The target is the P/Homo B domain of mouse furin: VAPQRKCIVEILVEPKDIGKRLEVRKAVTACLGEPNHITRLEHVQARLTLSYNRRGDLAIHLISPMGTRSTLLAARPHDYSADGFNDWAFMTTHSWDEDPAGEWVLEIENTSEANNYGTLTKFTLVLYGTAPE

The starting design is a 77-residue minibinder: SELRRILAALRRFAAEGRLNGGNPEALAAGDRFFQLFRDERAGFSREDRRAANRILDLMIKYLSPEIVQYWRRKYAQ

The predicted pose of the binder on its target:
């Protein structure tokens, strides 16, 4: 069994307003040419820092290069918190065995009719996996 | 498998309206899931992976992000 590797990719170069919906796309190499290069995923974290005036209205999804769409956060209508998330590690296992190289898409959506506001300030993609061969 | 027993318990709690932070059995099941994920995920079968996906989806749907983050940090290794 090949040892597990961890590849960390910082996605944002600047903060992004969320508004009603934010989509962030980034092609990654999954640490190609480095000892921690990953070609076969185990699981993935999207570590996010964001402000939002009512975070229970947010839904967050992650789409892998292979097109697998994972729910990272479901809307929670009873969560009225304005605290946002600070370096919060959202996790998905839906892309197990996939090659992580390519375009990742993060979707952040206001699921309510309220006129909410906030800013995504950090998005770190953490890939856990192997490179068998 | 233990993951399948955890999944069955969480499904039952969800159906009963008891998959929440006030149910100690649900909290114990979530804690055990993250412990197993830390310790055994390299050896998960295809069936285990399917169960893990479903367990995580249930926790995302029904539990607060704070509880899930607490477990992730507690068992992050």
């Amino acid at each position: 069994v090949a040892p597990q590797r961890k590849c960390i990719v910082e996605i944002l170069v600047e903060p992004k307003d969320i508004g009603k919906r934010l989509e962030v796309r980034k092609a990654v190499t999954a640490c190609l040419g480095e000892p921690n290069h990953i070609t076969r995923l185990e699981h993935v974290q999207a570590r996010l820092t964001l402000s939002y005036n009512r975070r229970g209205d947010l839904a967050i999804h992650l789409i892998s290069p292979m097109g697998t769409r994972s729910t990272l956060l479901a809307a929670r209508p009873h969560d009225y918190s304005a605290d946002g998330f600070n370096d919060w590690a959202f996790m998905t296992t839906h892309s197990w065995d996939e090659d992580p190289a390519g375009e990742w898409v993060l979707e952040i959506e206001n699921t309510s009719e309220a006129n909410n506001y906030g800013t995504l300030t950090k998005f770190t993609l953490v890939l856990y996996g192997t490179a068998p061969e | 498998s233990e993951l399948r027993r955890i999944l069955a318990a969480l499904r039952r709690f969800a159906a009963e309206g008891r998959l929440n932070g006030g149910n100690p059995e649900a909290l114990a099941a979530g804690d055990r899931f993250f412990q197993l994920f830390r310790d055994e995920r390299a050896g998960f079968s295809r069936e285990d992976r399917r169960a893990a996906n479903r367990i995580l989806d249930l926790m995302i749907k029904y539990l607060s992000p704070e509880i899930v983050q607490y477990w992730r940090r507690k068992y992050a290794q």

The site spans furin strands bearing His43, Leu73, Trp88, Ala89 and Met91, along with loops bearing Arg76, Thr93, His94 and Trp96. All structures and binding outcomes here come from computation, not measurement. Each mutant builds on the best design so far, and residues belong to the binder unless marked as furin's.

Should Phe37→Ser/Ser64→Ile be considered a gain-of-binding mutant?

Prediction: No, it loses a great deal of binding. Phe37 in helix 2 rests against furin's His43, Met91, Thr93 and Trp96, whereas loop residue Ser64 only grazes furin's Arg76. The mutant cannot be placed reliably. Losing the aromatic ring is the likelier cause, though neither edit is tested alone.

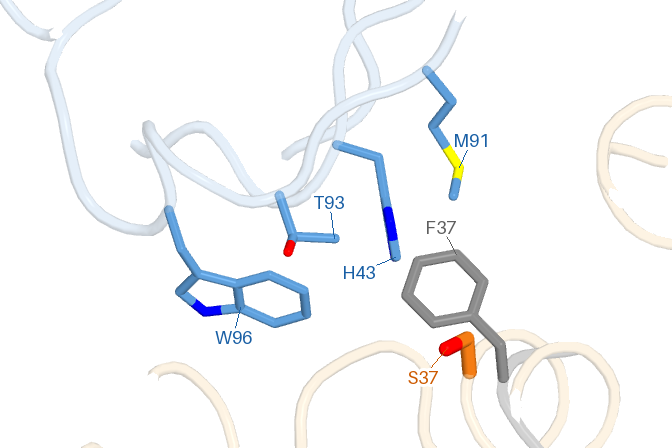
Phe37→Ser, with the old side chain gray, the new one orange, and furin's His43, Met91, Thr93 and Trp96 blue. The close-ups each come from a single predicted structure, whose polar contacts are dashed; only those that persist from model to model count as bonds in the text.

Evaluate Pro65→Val/Gln69→Trp: better binder, worse binder, or equivalent?

Prediction: Worse binder. In helix 4, Val65 keeps proline's contacts with furin's Arg76, Phe85 and Trp88 but misses its Leu73. Trp69 lies against furin's Trp88 and Ala89, without glutamine's hydrogen bond to the latter's backbone. Either loss could matter.

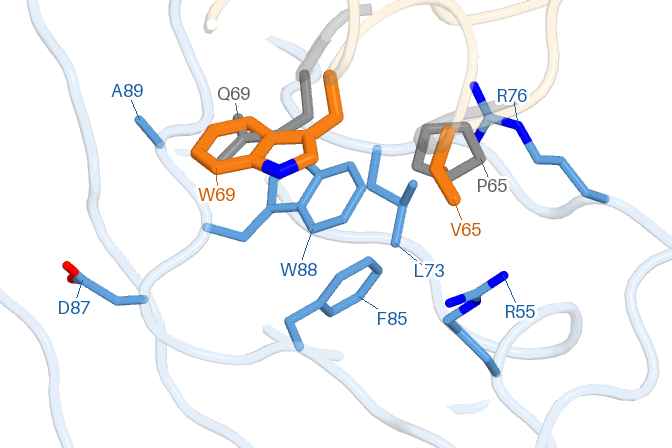
Pro65→Val/Gln69→Trp beside furin's Leu73, Phe85, Trp88 and Ala89.

If Arg54→Glu were the only difference from the best design so far, would binding remain the same?

Prediction: No, it would increase, and the edit is kept. Neither side chain at this helix 3 position steadily contacts furin. Neighboring Asn53 gains a hydrogen bond to the backbone of furin's His94, while Leu63 loses one to furin's Arg76, so the contacts offer no clear explanation.

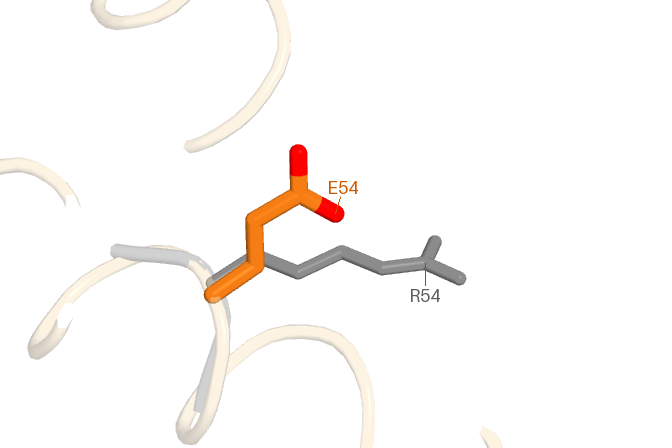
Arg54→Glu, with no furin residue near enough to show.

Should Ala76→Leu/Gln77→Asn be considered a gain-of-binding mutant?

Prediction: Yes, it gains binding, and both edits carry forward. In the binder's tail, Leu76 reaches furin's Met91, where alanine had no lasting contact. Asn77 gives up a backbone hydrogen bond to furin's Gln45 and only brushes its Arg47 and Tyr128. The added hydrophobic contact plausibly helps, but the gain belongs to the pair.

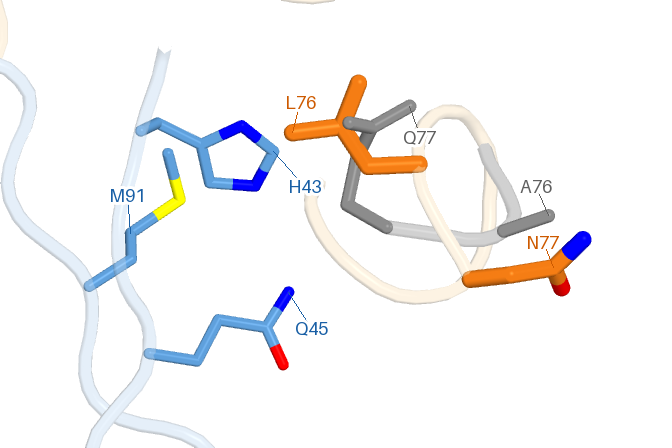
Ala76→Leu/Gln77→Asn beside furin's His43, Gln45 and Met91.

Evaluate Pro65→Ile/Gln69→Trp/Arg72→His: better binder, worse binder, or equivalent?

Prediction: Far worse binder. Ile65 retains proline's partners and adds furin's Arg55, and Trp69 stays against furin's Trp88. Further along helix 4, His72 still meets furin's Met91 but loses arginine's packing and hydrogen bond with furin's Ala89. That loss, or the extra bulk at 65 and 69, may spoil the fit.

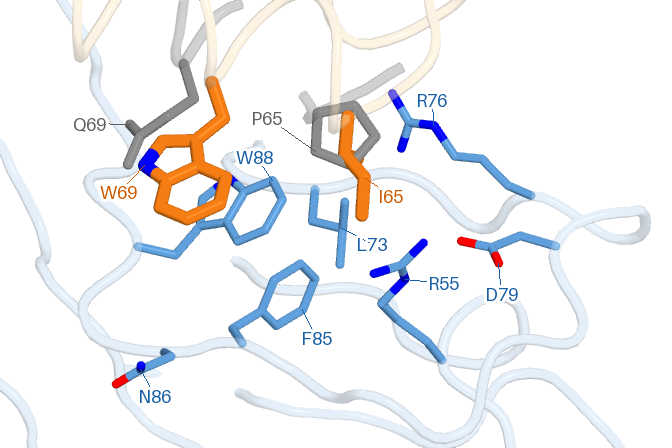
Pro65→Ile/Gln69→Trp beside furin's Arg55, Leu73, Phe85 and Trp88.

If Glu66→Asp/Gln69→Asn were the only difference, would binding remain the same?

Prediction: No, it would decrease. Asp66 preserves the salt bridge to furin's Arg55, and both shortened side chains still touch its Trp88. However, Pro65 loses that tryptophan, and Leu56 leaves furin's Met91 and Thr92. The shorter reach may shift how the binder sits.

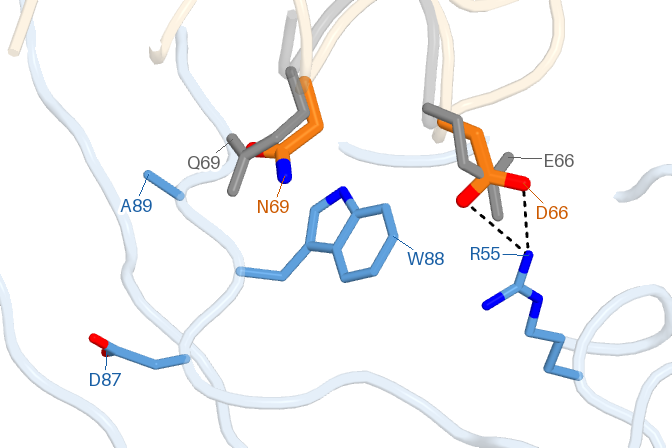
Glu66→Asp/Gln69→Asn beside furin's Arg55 and Trp88.

Should Gly43→Ala be considered a gain-of-binding mutant?

Prediction: No, binding is about neutral, and the mutant is set aside. Alanine generally suits a helix better than glycine, but neither makes lasting contact with furin from this spot in helix 2.

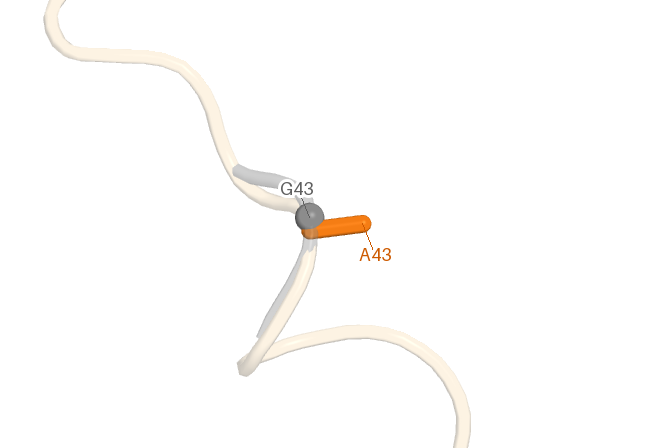
Gly43→Ala, with no furin residue near enough to show.

Evaluate Asn77→Tyr: better binder, worse binder, or equivalent?

Prediction: Worse binder. Where asparagine hardly meets furin, Tyr77 hydrogen-bonds to the backbone of furin's Asp87 and Ala89 and leans on the latter. Meanwhile Phe34 loses furin's Met91, and Arg41 trades contacts with furin's Gln4 and Trp96 for packing against its Glu42 and His43. New bonds at the tail may come at a cost elsewhere.

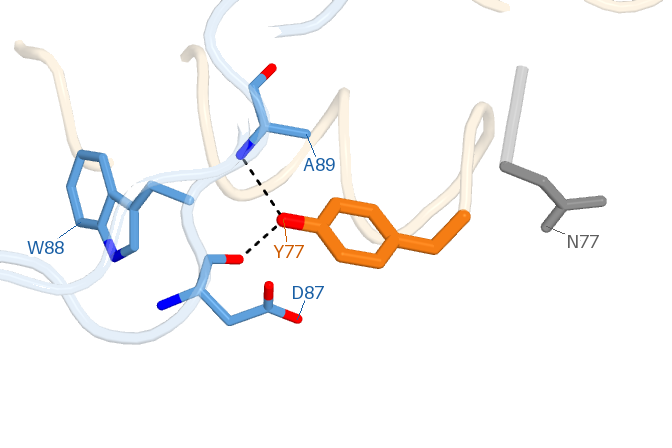
Asn77→Tyr beside furin's Asp87, Trp88 and Ala89.

If Gly43→Ala/Gln69→His were the only difference, would binding remain the same?

Prediction: Yes, it would stay about the same, so the best design so far stands. Ala43 remains off the interface, and His69 lies against furin's Trp88 as glutamine does, which suggests it is a workable substitute.

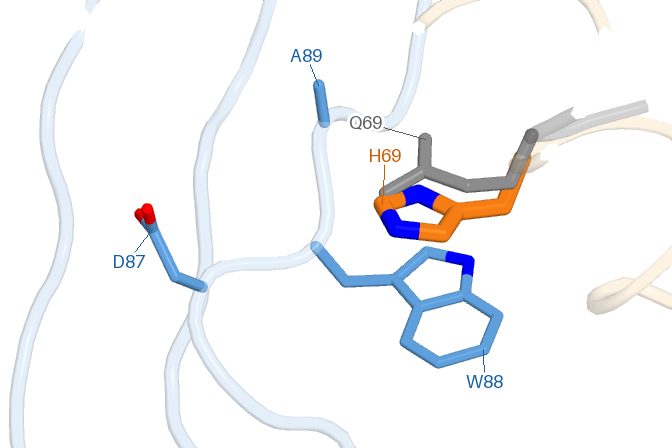
Gln69→His beside furin's Asp87, Trp88 and Ala89.

Should Met59→Leu/Arg72→Ile be considered a gain-of-binding mutant?

Prediction: Yes, it gains binding, and both edits are kept. Arg72 hydrogen-bonds to the backbone of furin's Ala89 but brings a positive charge near its Arg47. Ile72 sheds both bond and repulsion, and extends the packing from furin's Ala89 and Met91 to its Gln45 and Phe90. Pro65 and Gln69 also gain hydrogen bonds. A nonpolar side chain seems to suit this patch, although Leu59 in helix 3 could contribute without steadily touching furin.

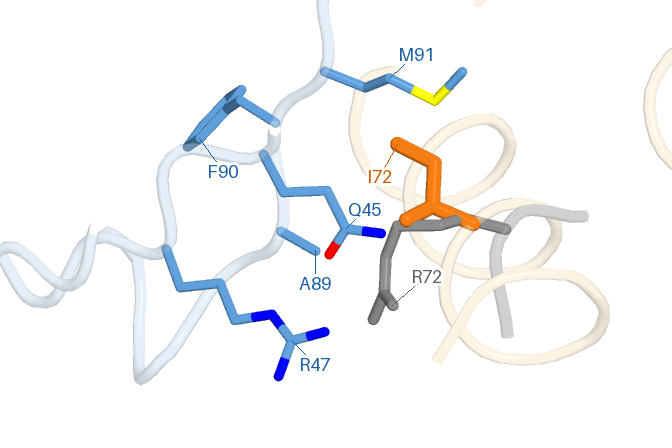
Arg72→Ile beside furin's Gln45, Arg47, Ala89, Phe90 and Met91.

Evaluate Arg41→Tyr/Ile60→Thr/Lys61→Asp: better binder, worse binder, or equivalent?

Prediction: Worse binder. Tyr41 in helix 2 packs more widely than arginine but forfeits the salt bridge to furin's Glu42. In helix 3, Thr60 exchanges packing against furin's Thr71 and Leu73 for a backbone hydrogen bond to its Arg76, while position 61 stays peripheral. The lost charge pair and nonpolar contact are both plausible causes.

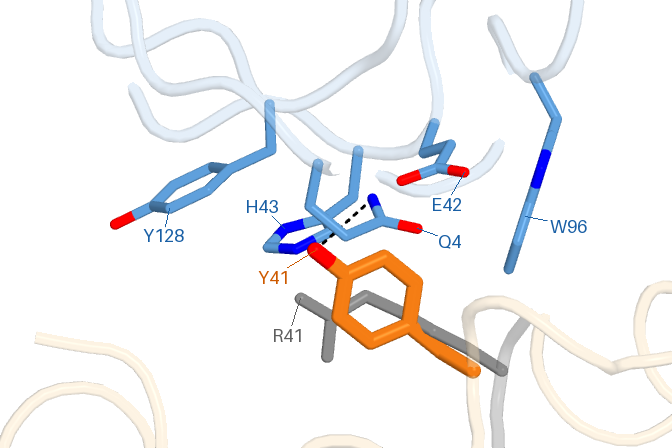
Arg41→Tyr beside furin's Gln4, Glu42, His43 and Trp96.

If Asn77→Leu were the only difference, would binding remain the same?

Prediction: No, it would decrease slightly. Both side chains merely skim furin's Arg47 and Tyr128. Ile72 loses touch with furin's Gln45 and Phe90, so the cost may be indirect.

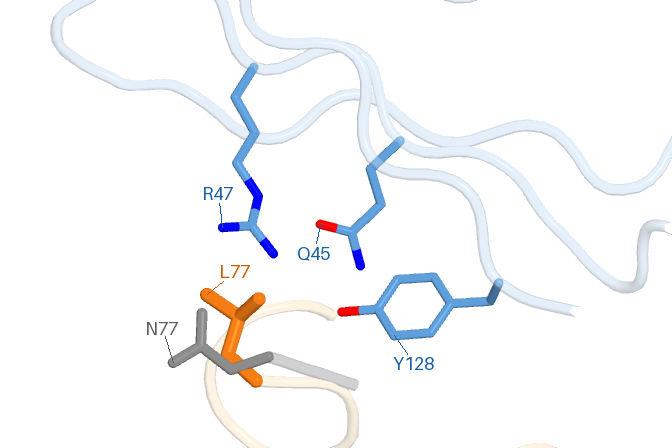
Asn77→Leu beside furin's Gln45, Arg47 and Tyr128.

Should Phe34→Leu/Tyr62→Trp/Asn77→Gln be considered a gain-of-binding mutant?

Prediction: No, binding is roughly neutral, and the edits are dropped. Leu34 in helix 2 has a lighter contact with furin's Met91 than phenylalanine does. Position 62 in helix 3 has no steady partner either way, and Gln77 keeps asparagine's glancing contacts. These positions appear to tolerate similar residues, unless the effects cancel.

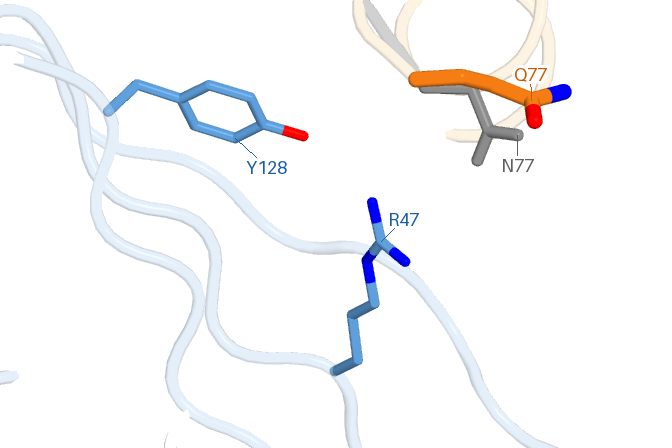
Asn77→Gln beside furin's Arg47 and Tyr128.

Evaluate Gly22→Asp/Gly43→Ala/Gln69→His: better binder, worse binder, or equivalent?

Prediction: Slightly better binder, and all three edits are kept. His69 retains the contact with furin's Trp88 and the hydrogen bond to its Ala89 backbone, and now also packs against that alanine. Loop position 22 and position 43 stay off the interface. Gly43→Ala/Gln69→His was neutral earlier, so Asp22 or the changed background may matter, but the contacts do not settle which.

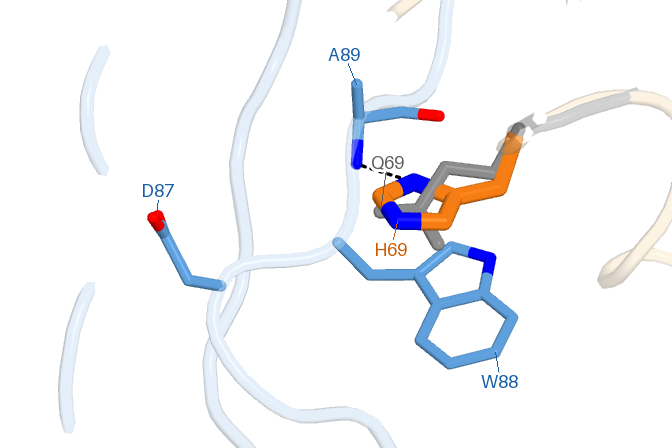
Gln69→His beside furin's Asp87, Trp88 and Ala89.

If Asn53→Gln/Ile60→Gln were the only difference, would binding remain the same?

Prediction: No, it would decrease. In helix 3, Gln53 still engages furin's Thr93 and His94, with a hydrogen bond to the threonine's backbone. Gln60 bonds to the backbone of furin's Met91 but abandons its Thr71 and Leu73. As with threonine, a polar residue at 60 may be a poor trade for isoleucine, though neither is tested alone.

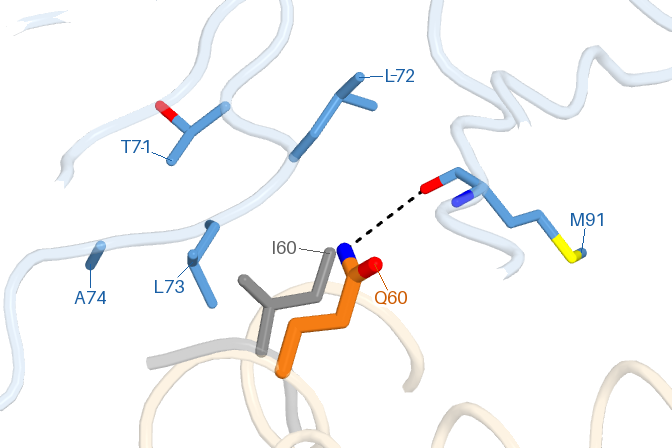
Ile60→Gln beside furin's Thr71, Leu73 and Met91.

Should Arg41→Gln/Pro65→Asp be considered a gain-of-binding mutant?

Prediction: No, it loses a little binding. Gln41 hydrogen-bonds to furin's Gln4 but lacks the salt bridge to its Glu42. Asp65 gains a salt bridge to furin's Arg55, yet sits near its like-charged Asp79 and loses proline's packing against its Leu73, Arg76 and Trp88. The new bonds may partly offset these costs.

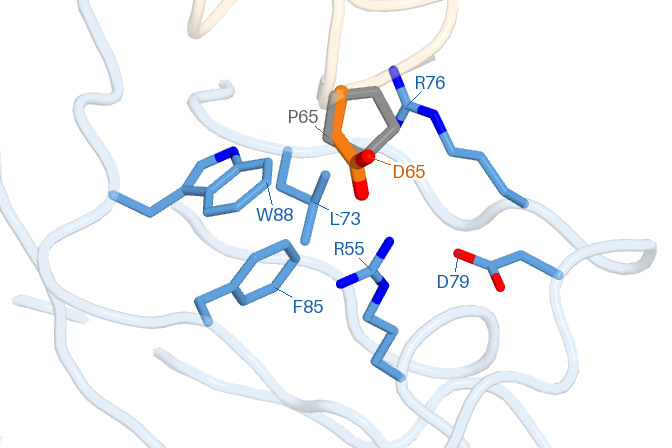
Pro65→Asp beside furin's Arg55, Asp79, Phe85 and Trp88.

The best design overall carries Gly22→Asp/Gly43→Ala/Arg54→Glu/Met59→Leu/Gln69→His/Arg72→Ile/Ala76→Leu/Gln77→Asn. It is predicted to bind far better than the starting design, and its interface is modelled with confidence.

Its sequence is: SELRRILAALRRFAAEGRLNGDNPEALAAGDRFFQLFRDERAAFSREDRRAANEILDLLIKYLSPEIVHYWIRKYLN

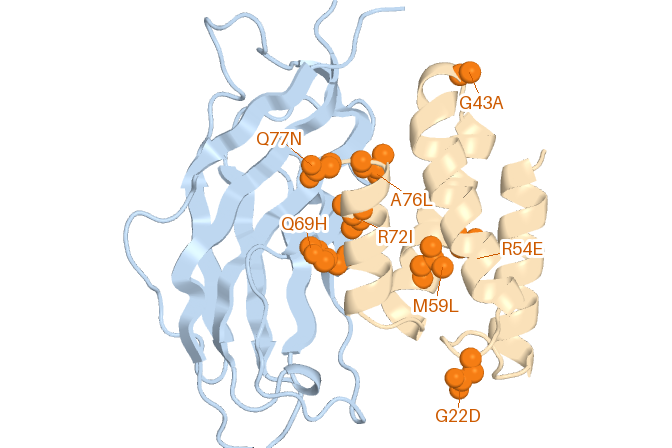
The final complex, with furin pale blue, the binder pale orange, and side chains that differ from the start as orange spheres.

The predictions favor a binder that covers furin's Met91 and its surroundings with nonpolar side chains: an aromatic ring at 37 that also reaches furin's Trp96, leucines at 56 and 76, and isoleucine at 72. They also favor Ile60 and Pro65 against furin's Leu73, and histidine or glutamine at 69, able to hydrogen-bond to the backbone of furin's Ala89. Most of these preferences are inferred from combined edits.

Around that core, the favored design pairs Arg41, Arg49 and Glu66 with furin's Glu42, Asp97 and Arg55, respectively, while Asn53 and Asp57 hydrogen-bond to furin's Thr93 and His94. Glutamate is preferred over arginine at 54, despite having no steady contact. The predictions argue against a small polar residue at 37, a polar one at 60, replacing Pro65, tryptophan at 69, and tyrosine or leucine at 77. They also counsel against removing the charge at 41, or giving up established packing just to add a hydrogen bond.